A binder for this site on the DUF3052 domain-containing protein faces a mixed surface: positively charged side chains lie among hydrophobic ones, beside a strand with backbone groups free to hydrogen-bond. The chemical problem is to cover the greasy parts without leaving buried polar groups unpaired.

Target sequence: MSSTMSLAKKLNLKDGMKVRVVGKPADIDLDDVAVTSSPQAQALLVFVKTLAEVDAKCAPLIEAAKADRLAWAAYPKAGQMGTDLNRDVLWNHLEKQGIQGVRLVSIDAVWSAMRFRPAK

Starting nanobody: EVQLVESGGGLVQAGGSLRLFCAASGFDDDSYTDSWLRQAPGKRREWVALINFFDLISYADSVKDRFTISRDNAKNTVSLQMNSLKPEDTAIYFCARTNGLVTGTRTDGYDYWGQGTQVTVSS

In silico complex, binder last:
Amino acid sequence: MSSTMSLAKKLNLKDGMKVRVVGKPADIDLDDVAVTSSPQAQALLVFVKTLAEVDAKCAPLIEAAKADRLAWAAYPKAGQMGTDLNRDVLWNHLEKQGIQGVRLVSIDAVWSAMRFRPAK
Amino acid sequence: EVQLVESGGGLVQAGGSLRLFCAASGFDDDSYTDSWLRQAPGKRREWVALINFFDLISYADSVKDRFTISRDNAKNTVSLQMNSLKPEDTAIYFCARTNGLVTGTRTDGYDYWGQGTQVTVSS
């Protein structure tokens, strides 16, 4: 059997867990990920393209991470989209707001995701 | 599918040097924590060195100043240069990888493991 990990497994989504998705580009397929619009969802995935979008969109991500919920930010891989956002910029920016990146996964050729937990 | 394969182990006299290599293939994430760990017969596995997903490097005290970890992302390899080898360095050496944050001294938290390469240091 192939050991390729599905996106739901990469995002640590247990059976029956749904993720609230914010800002997903229309052309991204989340495959086996179950989605919900509930603001009380146990998991959150926020897509951000630029540093300005981090400021505009990530308040719920910060809340989720501080509440020990699954809190993921999706961001462009280096060299994609010609943006001022990358792994290091995202990590440093959100650390200043009290949350720390603790895991990195790939979504597809363009996007990665970083999981956040409360900073120490 | 993902794979880690160690090489470069062997028999060496005390005071000698060896260079271990870990070849990574099939990985599709953009940043990893990579570590070398070792296990001597009848002993617990112990951490040796790591380079984390921000390229920060840490060493166990027992190998500091004798061993050097490096990573070449273009070649998908992680290396461990071992100098001034001692009989107590005799062990099976494993490379291990995760896309998570792992601090030094931990022997758990890695998602992927190689099968190991034997290093034997004779007196």

Numbering is sequential along each chain and follows no antibody scheme. All structures and outcomes here are computational predictions, with nothing measured. Each variant makes one swap in the parent sequence, the best binder so far, and only an improvement replaces that parent.

S31L changes CDR1's Ser31, which hydrogen-bonds to target Arg87 and rests against it. Introduced into the binder, the swap compromises predicted affinity. The variant cannot be placed reliably on the target, so its contacts are unknown, but losing the hydroxyl that partners the arginine is a plausible cause.

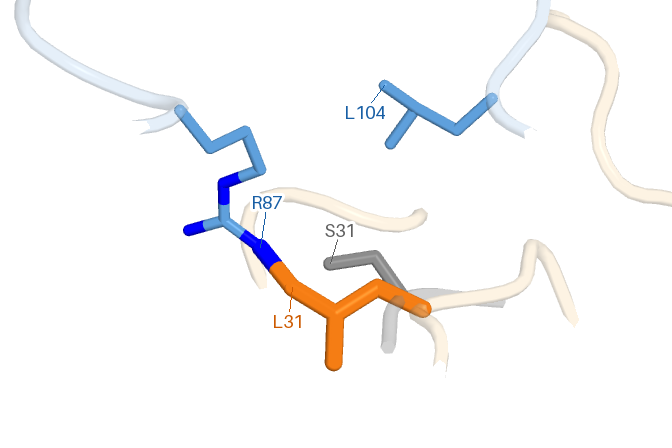
S31L is shown with the old side chain in gray, the new one in orange, and target Arg87 and Leu104 in blue. Only one of the repeated predictions is pictured each time, with dashes for its possible hydrogen bonds; a bond that most other predictions lack is treated as absent in the text.

F53Y adds a hydroxyl to Phe53 in CDR2, which touches target Val102 and Leu104 while its backbone hydrogen-bonds to Arg87. When it comes to this swap, modelled binding gets worse. No trustworthy bound arrangement emerges. A longer, more polar ring may fit poorly against these hydrophobic residues.

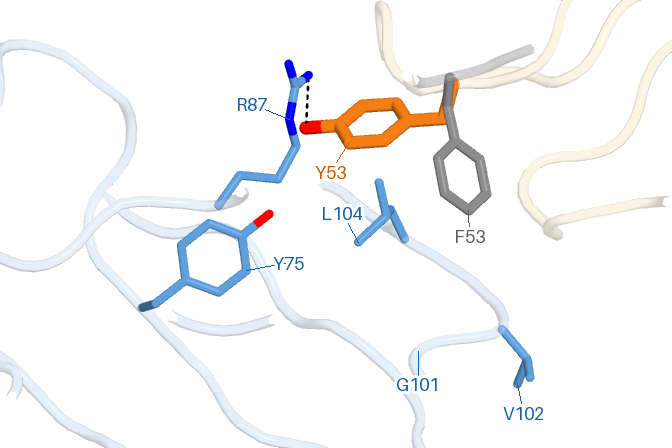
F53Y is shown near target Arg87, Val102 and Leu104.

D30Y replaces CDR1's Asp30, a hydrogen-bond partner of target Ser112. Following the swap, the binder is predicted to bind more weakly. Its placement is uncertain, though tyrosine may be too large to reproduce aspartate's short polar link.

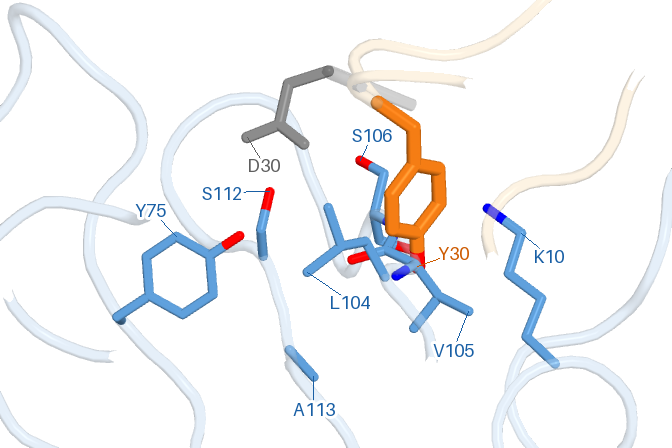
D30Y is overlaid on the parent's pose, near target Lys10, Ser106 and Ser112.

D30L puts a nonpolar side chain in place of the same aspartate facing target Ser112. Here is what it does: it lowers computed affinity. Again the complex is too uncertain to read. Together, the two swaps suggest a preference for something small and polar here.

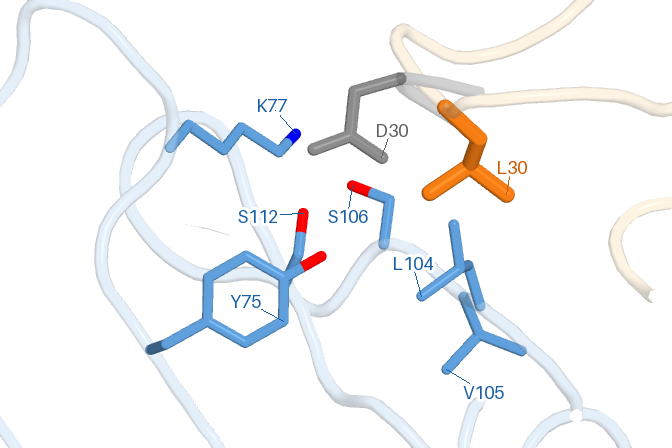
D30L is overlaid on the parent's pose, near target Lys77, Ser106 and Ser112.

T98R alters Thr98 in CDR3, which only grazes target Arg103. With this swap made, predicted binding goes down. There is no dependable pose to inspect, but a long cation beside another arginine could bring both crowding and repulsion.

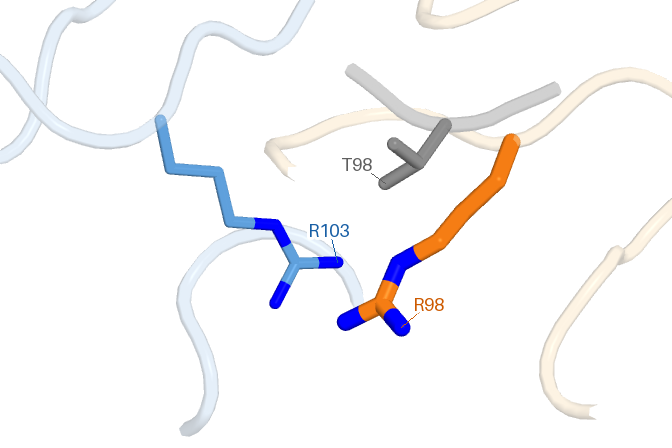
T98R is shown beside target Arg103.

N99L replaces CDR3's Asn99, which pairs backbone to backbone with target Leu104, lies against it, and also hydrogen-bonds to that residue's backbone and to target Arg103. I'd call it a predicted loser for binding. The new contacts remain unresolved. Leucine is close to asparagine in size, so the missing amide is the likely problem.

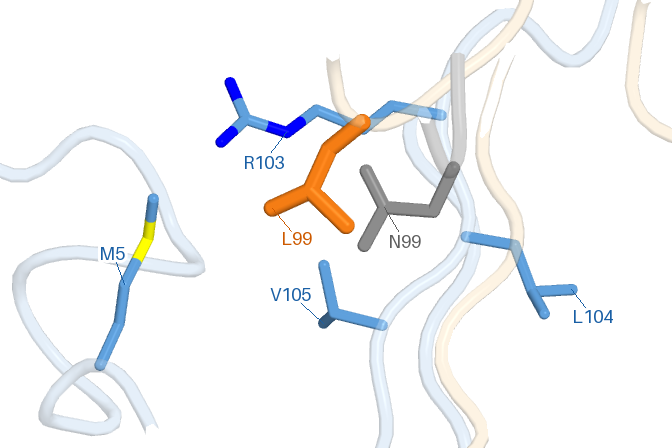
N99L is shown with target Arg103, Leu104 and Val105.

L101A shortens Leu101 in CDR3, which sits against target Val102 and shares a backbone hydrogen bond with it. Once introduced, the swap reduces modelled affinity. The prediction settles on no clear binding mode. Alanine can still make backbone bonds, which points to lost side-chain packing.

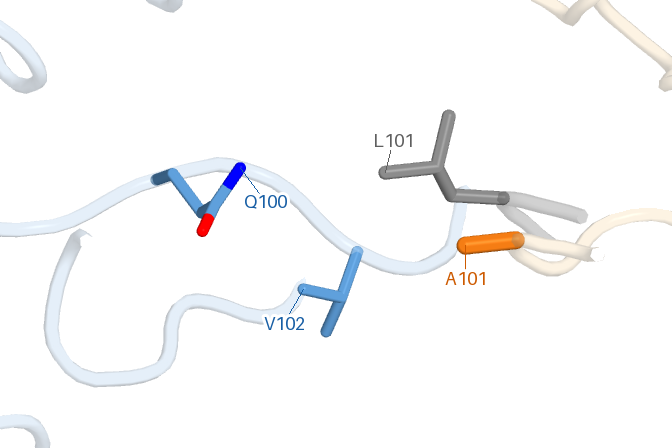
L101A is shown with target Gln100 and Val102.

F53L exchanges the binder's aromatic ring over target Val102 and Leu104 for a smaller aliphatic group. With this swap, predicted binding gets far better, and the variant becomes the parent sequence. Leu53 keeps the backbone bond to target Arg87 and nestles against Arg103 and Leu104. Binder Asp28, Ser31 and Phe54 gain contact with target Thr4, Leu104 and Gly101, respectively, although some contacts with target Ser106 disappear. Leucine probably lets the loops seat more comfortably than either ring does.

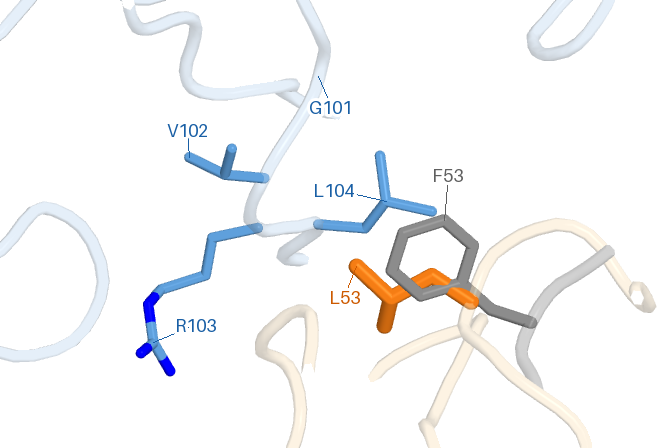
F53L is shown against target Val102, Arg103 and Leu104.

D29Q neutralizes CDR1's Asp29, which forms a salt bridge with target Lys10, touches Val105 and hydrogen-bonds to the Ser106 backbone. Following this swap, the binder is expected to bind more weakly. Gln29 retains the latter two contacts but loses the salt bridge, and binder Asp28 and Ser31 lose some packing. Both the missing charge and the added length may matter.

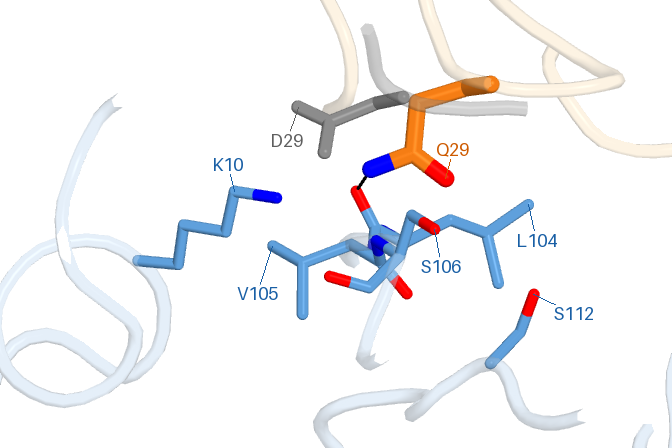
D29Q is shown with target Lys10, Val105 and Ser106.

G100I adds a branched side chain at Gly100 in CDR3, which scarcely reaches target Val102 and Arg103. Its effect is to lower predicted affinity. Ile100 leans on target Arg103, but binder Asn99 stops doing so, and some CDR1 packing is lost. Nonpolar bulk here may disturb its neighbors while offering the arginine no polar partner.

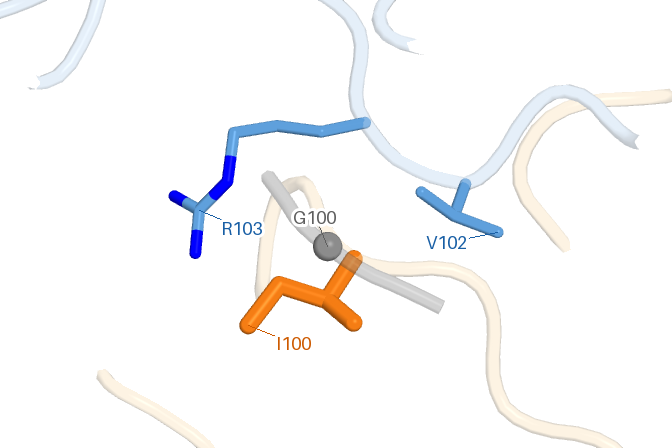
G100I is shown with target Val102 and Arg103.

G100N places an amide at that same glycine, on the fringe of target Val102 and Arg103. If this swap is made, computed binding goes up, and it joins the parent sequence. Asn100 hydrogen-bonds to target Arg103, while binder Asn99 gives up its own bond to that residue. The arginine may be better served from this position, through a bond isoleucine cannot offer.

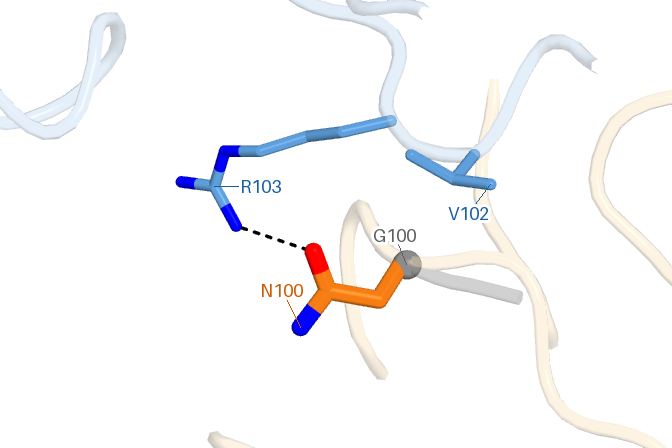
G100N is shown with target Val102 and Arg103.

T105G removes the side chain of CDR3's Thr105, which has no persistent contact with the target. I'd call it a predicted winner, and it is carried forward. Gly105 makes no lasting contact either, so the interface does not explain the gain. Glycine might ease the loop into its bound shape.

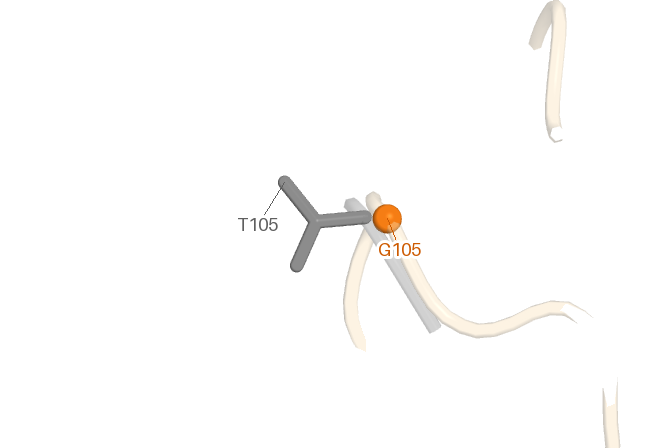
T105G is shown with no target residue close enough to draw.

N99I changes binder Asn99, which now rests on target Arg103 and bonds to the Leu104 backbone through both its main chain and its side chain. Introduced into the parent sequence, the swap severely compromises predicted affinity. Ile99 keeps the main-chain pairing and touches target Lys10 and Arg103, but the side-chain hydrogen bond is gone. As with leucine, hydrophobic bulk seems a poor substitute for the amide.

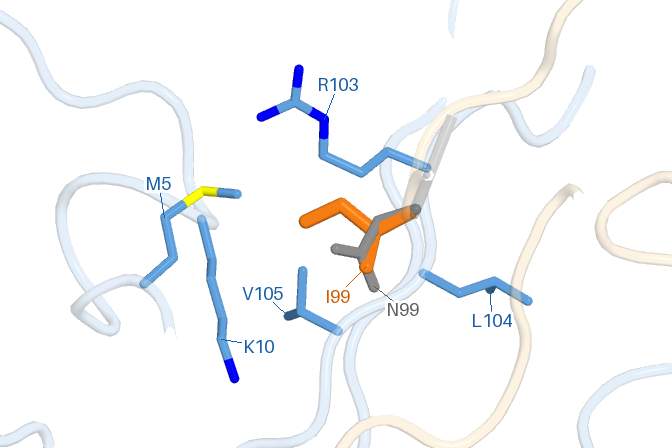
N99I is shown with target Lys10, Arg103 and Leu104.

L101I moves the branch point of binder Leu101, the residue paired with and packed against target Val102. In this case, modelled binding gets much worse. Ile101 keeps those contacts and also reaches target Trp91, Gly101 and Arg103, while binder Asp111 gains a salt bridge to Arg103. However, binder Leu53 and Phe54 lose packing along the target strand. Branching near the backbone may unsettle CDR2's fit, outweighing the added contacts.

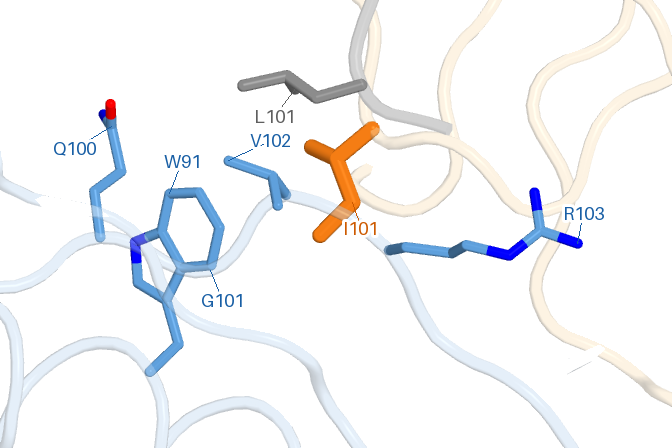
L101I is shown with target Trp91, Gly101, Val102 and Arg103.

D29E lengthens binder Asp29, the partner of target Lys10, Val105 and Ser106, by one methylene. After this swap, the binder is predicted to bind far more weakly. Glu29 preserves both the salt bridge and the hydrogen bond, and packing shifts elsewhere do not readily explain so large a drop. Taken with glutamine, the result suggests that aspartate's short reach matters.

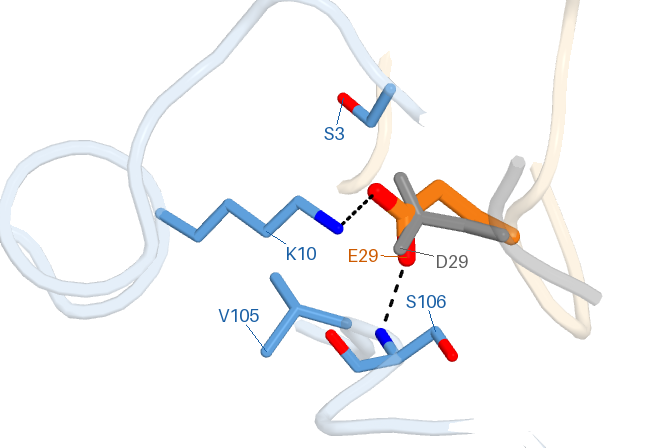
D29E is shown with target Lys10, Val105 and Ser106.

L53F restores the ring at binder Leu53, which contacts target Arg103 and Leu104 and bonds through its backbone to Arg87. What this does is sharply lower computed affinity. Phe53 touches target Arg87 and Leu104 but lacks the backbone bond, and binder Phe54 loses contact with target Gly101 and Leu104. Again the ring appears too bulky for the loop to seat well.

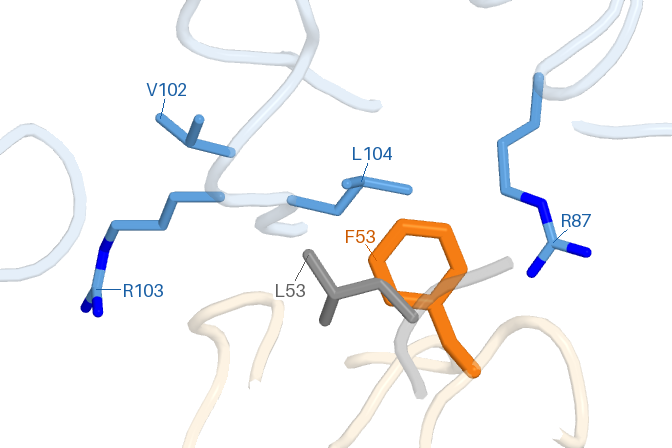
L53F is shown with target Arg87, Arg103 and Leu104.

F54I replaces CDR2's Phe54, which spreads across target Arg87, Trp91, Gly101, Leu104 and Met114. Make this swap and predicted binding goes up, so it enters the parent sequence. Ile54 touches only Arg87 and Trp91 of that set, while binder Leu53 gains target Trp91 and framework Val2 reaches target Thr4. The smaller side chain may give its neighbor room to settle against the tryptophan.

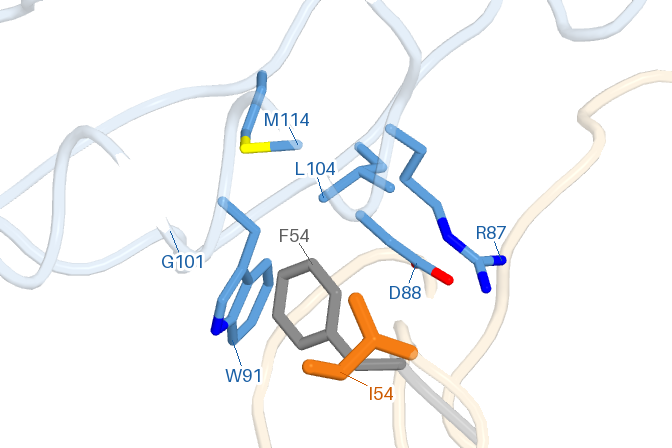
F54I is shown with target Arg87, Trp91, Leu104 and Met114.

L53P puts proline in place of binder Leu53, now lying against target Trp91, Arg103 and Leu104 with its backbone bonded to Arg87. I'd call it a heavy loser for predicted binding. Pro53 retains only the Leu104 contact, and the salt bridges from binder Asp29 to target Lys10 and from binder Asp55 to target Arg87 both break. Proline likely distorts the loop as well as covering less surface.

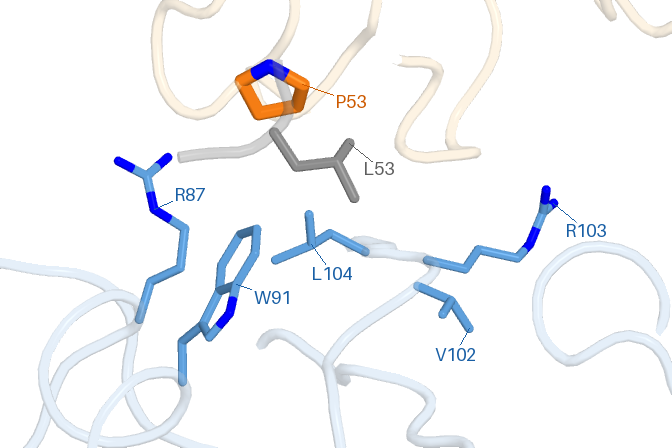
L53P is shown with target Arg87, Trp91, Arg103 and Leu104.

The best design carries F53L, F54I, G100N and T105G. It is predicted to bind far better than the starting nanobody, with a confidently modelled interface.

Final sequence: EVQLVESGGGLVQAGGSLRLFCAASGFDDDSYTDSWLRQAPGKRREWVALINLIDLISYADSVKDRFTISRDNAKNTVSLQMNSLKPEDTAIYFCARTNNLVTGGRTDGYDYWGQGTQVTVSS

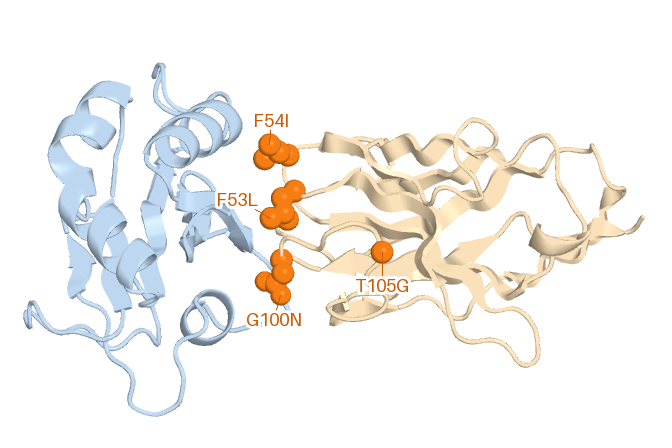
The final complex shows the target in pale blue, the binder in pale orange, and the side chains that differ from the start as orange spheres.

For this target, the predictions favor short polar side chains in CDR1: Asp28 and Asp29 pairing with target Lys10, Asp30 with target Ser112, and Ser31 with target Arg87. In CDR2 they favor medium aliphatic residues, Leu53 and Ile54, over the patch around target Trp91 and Leu104, with binder Asp55 meeting Arg87's charge. CDR3 pairs with the target strand at Val102 and Leu104. It does best with Asn99 bonding to that backbone, Asn100 engaging target Arg103, Leu101 supplying packing, and glycine at binder position 105.

The predictions disfavor aromatic rings or proline at binder position 53, longer side chains at 29, hydrophobic bulk at 30, 31, 99 or 100, arginine at 98, and shortening or rebranching Leu101. Side-chain shape and well-placed polar partners appear to matter more here than simply touching more of the target.